Substitutions in a minibinder directed at a Methanomicrobiales thioredoxin

The target was a thioredoxin from Methanomicrobiales. Its site comprised two helices and adjoining loops, where leucines and a threonine lay among acidic side chains.

Target sequence: MAVKVLSFYQDGCMGCLEQESINKEIEADLEIEIEAIDAKEHQEYISRYGLKVTPTTIILCDDQVVEKVEGILLQEEFLELLTKYL

Starting sequence of the 72-residue binder: NKEEEKRLRLLARIPLRLLRKEKKKVEGPKEFLAWLKRKAKTSKIAKNILKHVEAMPRSTFKALVAAIIANQ

This is the structural model for those sequences.
Amino acid sequence: MAVKVLSFYQDGCMGCLEQESINKEIEADLEIEIEAIDAKEHQEYISRYGLKVTPTTIILCDDQVVEKVEGILLQEEFLELLTKYL
Amino acid sequence: NKEEEKRLRLLARIPLRLLRKEKKKVEGPKEFLAWLKRKAKTSKIAKNILKHVEAMPRSTFKALVAAIIANQ
């Protein structure tokens, strides 16, 4: 079982800076890597994941989307979601 | 295998975070499990961890607790 986290952002996104700060805390606390993806540079992902807003967090488990969170994902909920799929 | 080691490392770090926030230390597997069961009543994070702990082999559980204690 492999968990992967994608964090989609774009320039001019007010919540994306806050989400970046939260993501860095999660990465440091758990020693994991969250993949930050510029949605404007990856149009194929917009269609693939149905991206409508940024920030959007995608959690993959064995290459399947198990969570899609639109808007800011705060640290406590982030940890709740991650622990479901460990 | 490397995926199981990575999973166990993550499973150790989350309870450590929770213990540190409470300023609590545990001294062995029995105390850890008792704490985790109490915490799971009010924390979805702890409830998820308890599910994994209850499903793992006993030797894996002992190794997890040893790692937690060593890093307190």

All structures and binding effects described here were computed rather than measured. In the starting model, binder helix 1 laid Leu10, Leu11 and Ile14 against a patch formed by target Leu30, Ile32, Thr83 and Leu86, while binder helix 3 followed the target from Leu79 to Leu86. Each variant was made from, and compared with, the best design so far, and only improvements were carried forward.

The I49R change was predicted to hurt binding severely. Ile49, in binder helix 3, had rested against target Thr83, and with arginine the binder could not be placed reliably. A long, charged side chain probably did not fit this nonpolar contact.

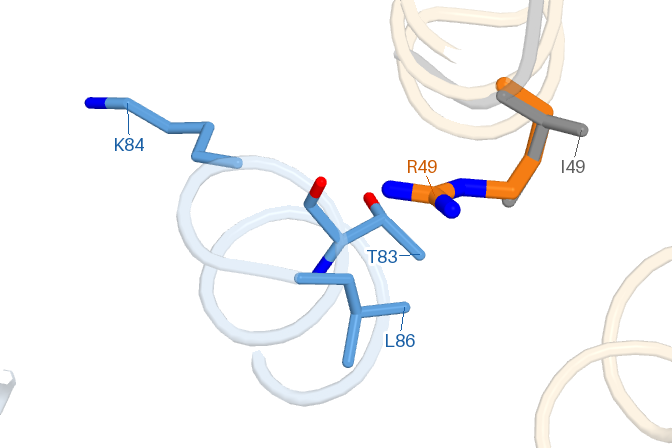
I49R is overlaid on the earlier pose, with the old side chain in gray, the new one in orange, and target Thr83, Lys84 and Leu86 in blue. In every panel, a dashed line is a polar contact in that particular model; some don't hold up in repeat predictions, and the text doesn't count them.

The R13N variant enhanced predicted affinity and became the best design so far. Arg13, in binder helix 1, had formed a salt bridge with target Glu31 and hydrogen bonds to the backbone of target Ala28 and Asp29. Asparagine instead lay against target Leu30 and bonded to its backbone, suggesting that a short amide suited this edge better than a flexible, charged side chain.

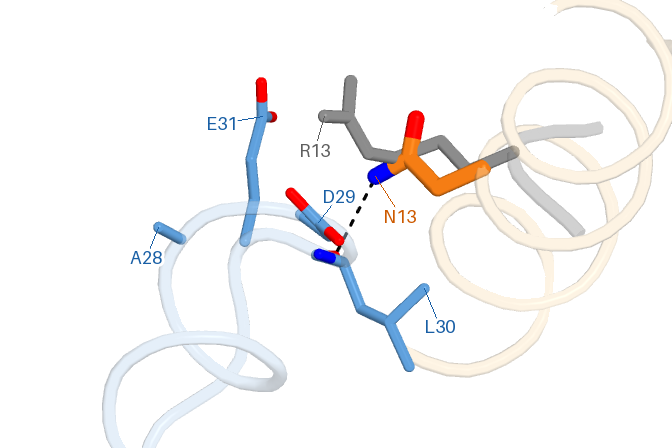
R13N is shown with target Ala28, Asp29, Leu30 and Glu31.

Swapping in E22A left a weaker predicted binder. Neither glutamate nor alanine at this helix 1 position kept a stable contact with the target. The binder adopted a different pose, but local contacts did not explain why.

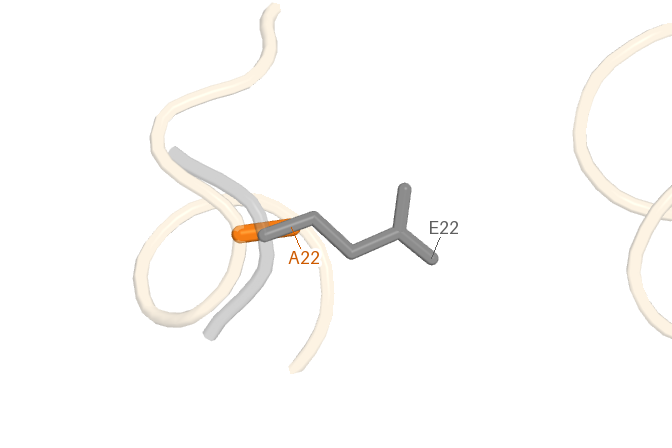
E22A is shown with the old binder overlaid on the new pose.

The model indicated greatly impaired binding for L11K. Leu11, in binder helix 1, had packed against target Leu86, whereas lysine only grazed target Met14 in an altered pose. Trading a leucine pairing for a charge probably removed a hydrophobic anchor.

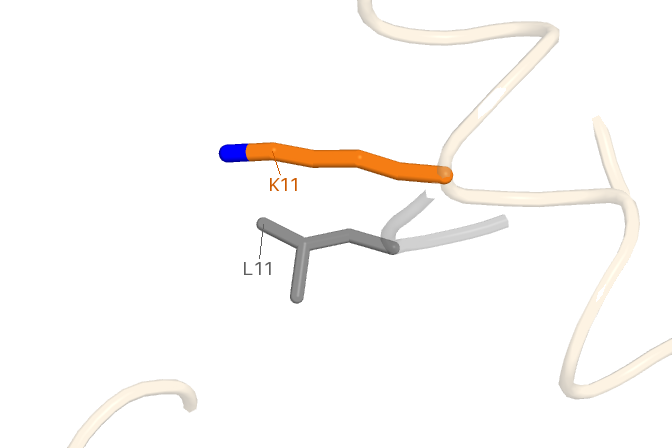
L11K is shown with the old binder superimposed on the new pose.

The I45H change was computed to weaken binding sharply. Ile45, in binder helix 3, had covered target Leu79 and Glu80, while histidine met Leu79 and Thr83. Binder Ile14 lost target Thr83, binder Asn48 lost target Lys84, and binder His52 lost its hydrogen bond to the target Leu86 backbone. The polar ring may have disturbed the seating of both helices.

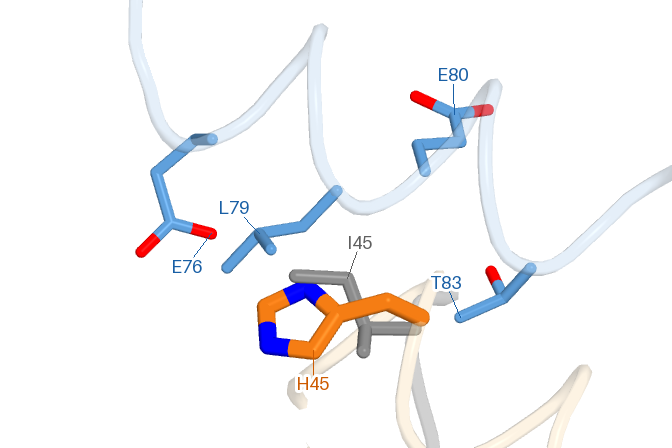
I45H is shown with target Glu76, Leu79, Glu80 and Thr83.

The E3P variant was about neutral for predicted affinity. Glu3, near the start of binder helix 1, had leaned on target Ala2, and proline only brushed target Met1 and Ala2. Proline is often tolerated in a helix's first turn, and this peripheral contact apparently mattered little.

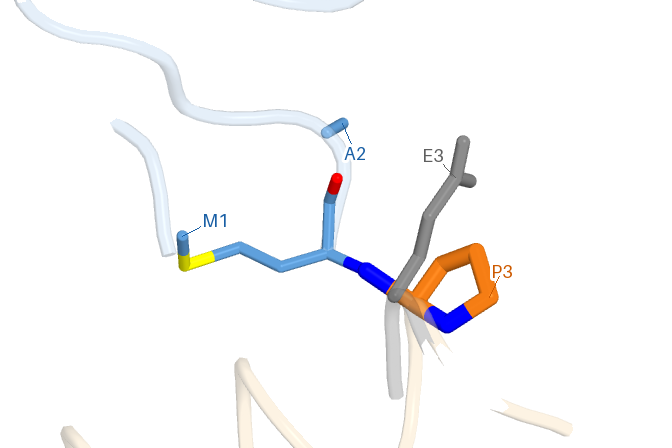
E3P is shown with target Met1 and Ala2.

Swapping in K44N gave a binder predicted to be about equally good. Lys44, in binder helix 3, had touched target Glu80, and asparagine kept that contact while adding a hydrogen bond. Competition from water may have left the new bond little net value.

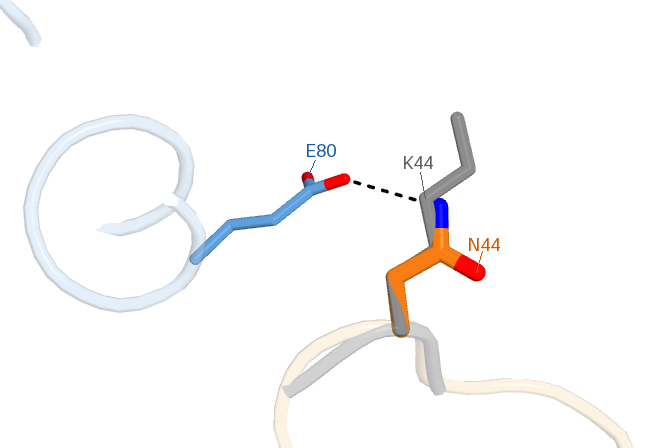
K44N is shown with target Glu80.

For R17V, L18M and I49L together, the model indicated improved binding, and all three were carried forward. In binder helix 1, Arg17 had formed a salt bridge with target Asp29, bonded to Gln75 and touched Leu79, whereas valine kept only packing against Asp29. Binder position 18 had no lasting target contact before or after, and binder Leu49 met target Thr83 as isoleucine had. Binder His52 lost its bond to the target Leu86 backbone. The contacts did not explain the gain, and no single substitution could be credited.

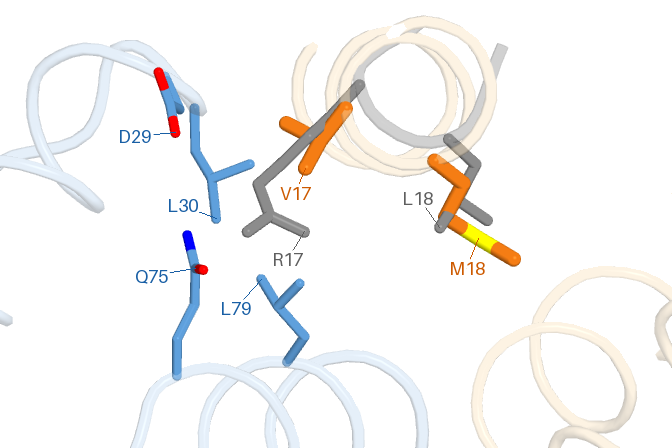
R17V and L18M are shown with target Asp29, Leu30, Gln75 and Leu79.

The K30E change was essentially neutral for predicted binding. Neither residue at this position in binder helix 2 engaged the target steadily, which probably accounted for the tolerance of a charge reversal.

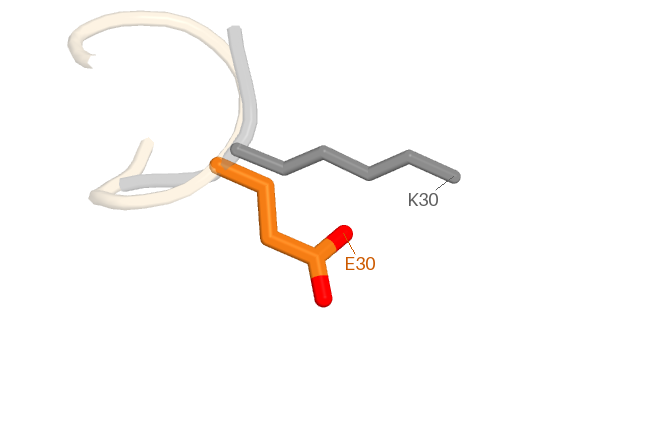
K30E is shown with no target residue close enough to draw.

The P15V variant raised computed affinity and became the best design so far. Neither side chain held a target contact, but binder Arg7 gained a hydrogen bond to the target Met1 backbone, while binder Arg9 and Leu10 parted from target Glu31 and Ile32, respectively. Proline interrupts backbone hydrogen bonding, so removing it from the middle of binder helix 1 may have regularized that helix.

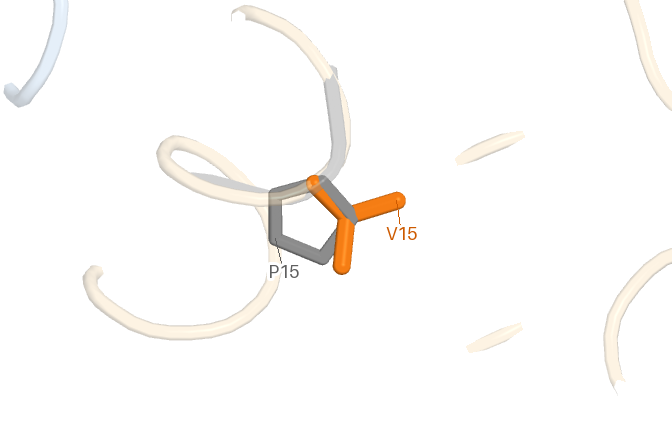
P15V is shown without target residues, none being near enough.

Swapping in V17N, I45Y and H52Y left a far weaker predicted binder. Binder Asn17 still touched target Asp29, and binder Tyr45 added target Thr83 to the existing contacts with Glu76, Leu79 and Glu80. Binder Tyr52 stayed against target Leu86 but lacked histidine's bonds to the backbone of Thr83 and Leu86. Binder Leu11, Ile14 and Lys21 also lost their interactions with target Leu86, Thr83 and Gln75, respectively, although binder Asn48 gained a bond to the target Glu80 backbone. The bulky rings on helix 3 may have displaced helix 1, but the substitutions were not tested separately.

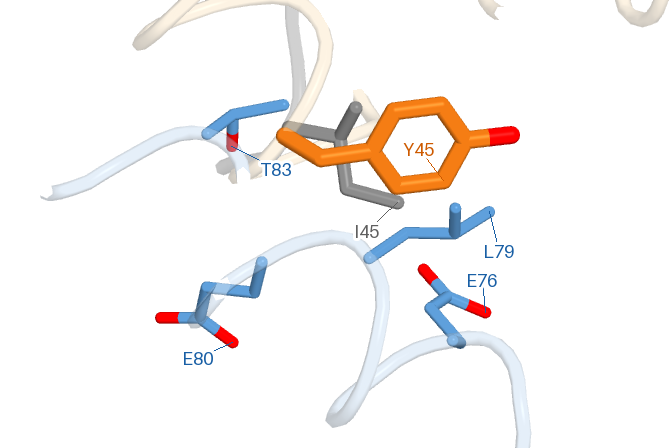
I45Y is shown with target Glu76, Leu79, Glu80 and Thr83.

Modelled binding was largely unaltered by L11I, K30E and R38E. Binder Ile11 preserved the contact with target Leu86, consistent with a need for aliphatic character rather than leucine itself. Both helix 2 positions remained without steady target contacts. Binder Glu3 lost target Ala2 and binder Arg7 lost its bond to target Met1, at no evident net cost.

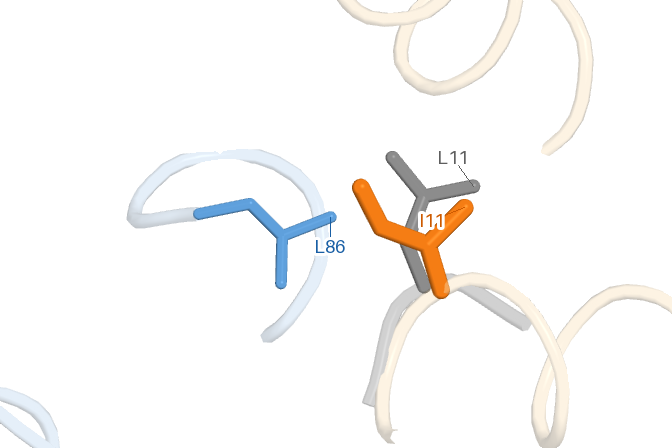
L11I is shown with target Leu86.

The R7Y change hurt predicted binding. Arg7, in binder helix 1, had spanned target Met1 and Leu86 and bonded to the Met1 backbone, whereas tyrosine kept only Leu86. Binder Glu3 also left target Ala2, while binder Asn48 gained a bond to the target Glu80 backbone. The rigid ring probably could not reproduce arginine's reach.

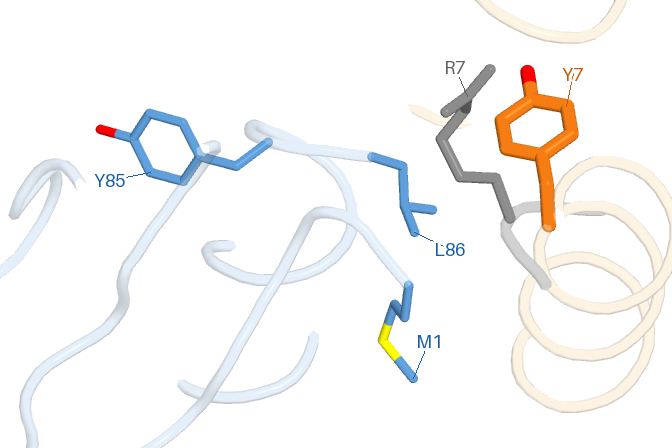
R7Y is shown with target Met1, Tyr85 and Leu86.

The E3R variant had little effect on expected affinity. Binder Arg3 retained target Ala2 and added a salt bridge to target Asp62. Binder Lys6 came against target Met1 as binder Arg7 lost its hydrogen bond there, so gains and losses may have balanced.

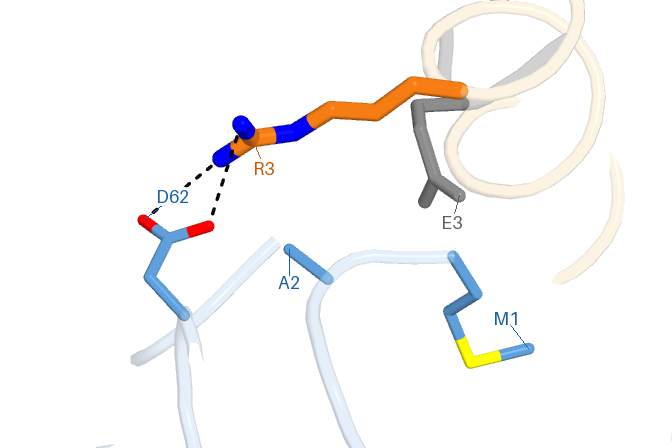
E3R is shown with target Met1, Ala2 and Asp62.

Swapping in K44R left a binder of similar predicted strength. Arginine kept lysine's packing against target Glu80 and added a salt bridge. As with asparagine, an extra polar interaction from this helix 3 position seemed to be worth little.

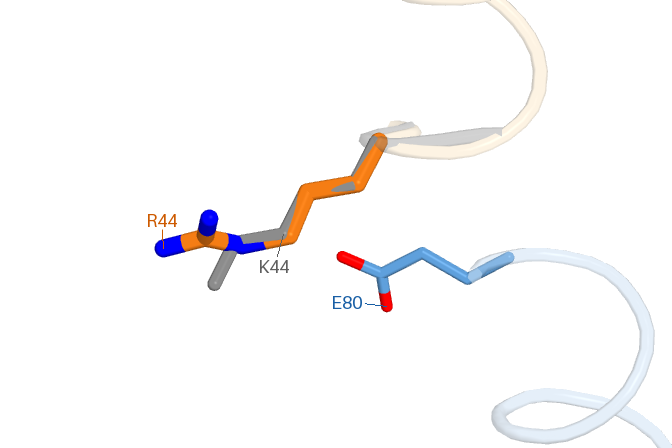
K44R is shown with target Glu80.

The model indicated severely impaired binding for E3I, L11E and I14L, all in binder helix 1. The pose changed, binder positions 3 and 11 lost target Ala2 and Leu86, and binder Leu14 kept target Thr83 but exchanged Leu30 for Leu79. A charge at position 11 was a plausible cause, given L11K, although this variant did not isolate it.

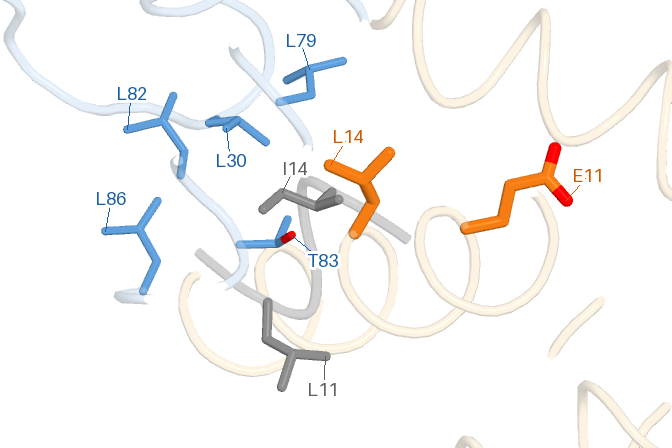
I14L and L11E are shown with target Leu30, Leu79, Leu82, Thr83 and Leu86.

The combined E3D, R7Q and N48Q changes were predicted to hurt binding greatly. Binder Asp3 only skimmed the target's N-terminus, and binder Gln7 lost the hydrogen bond to target Met1 and made just glancing contacts. In helix 3, binder Gln48 still touched target Thr83 but no longer bonded to it, and binder Lys21 lost its bond to target Gln75. Altered side-chain lengths may have misplaced the polar groups, though their individual effects were unresolved.

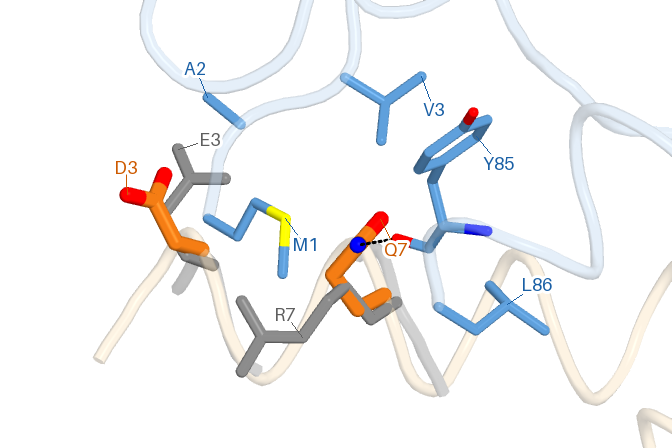
R7Q and E3D are shown with target Met1, Ala2, Val3, Tyr85 and Leu86.

The best design overall carried R13N, P15V, R17V, L18M and I49L. It was predicted to bind far better than the starting design, and its interface was modelled with confidence.

Final sequence: NKEEEKRLRLLANIVLVMLRKEKKKVEGPKEFLAWLKRKAKTSKIAKNLLKHVEAMPRSTFKALVAAIIANQ

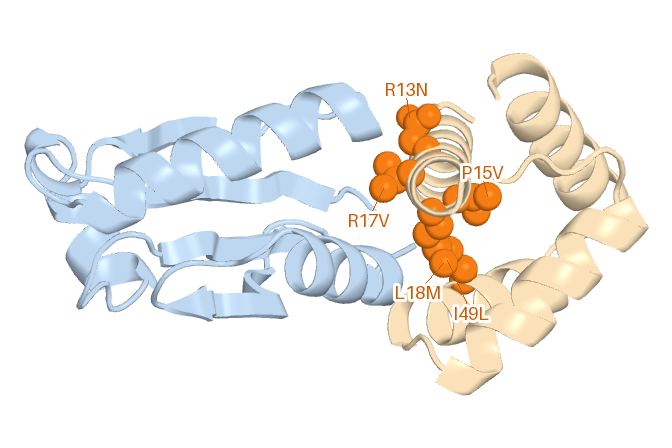
The final complex is shown with the target in pale blue, the binder in pale orange and the substituted side chains as orange spheres.

Taken together, the predictions favored aliphatic side chains at binder positions 10, 11, 14, 45 and 49, covering target Leu30, Leu79, Thr83 and Leu86. Around this core they favored a short amide at binder position 13 for the target Leu30 backbone, arginine at position 7 reaching target Met1, and valine over proline at position 15. Binder Asn48 and His52 supplied hydrogen bonds around target Thr83 and Leu86, but like Val17, Met18 and Leu49 they were assessed only in combined variants. Added salt bridges from binder positions 3 and 44 brought no predicted benefit. The predictions argued against charge at binder positions 11 and 49, rings at positions 7 and 45, and alanine in place of Glu22.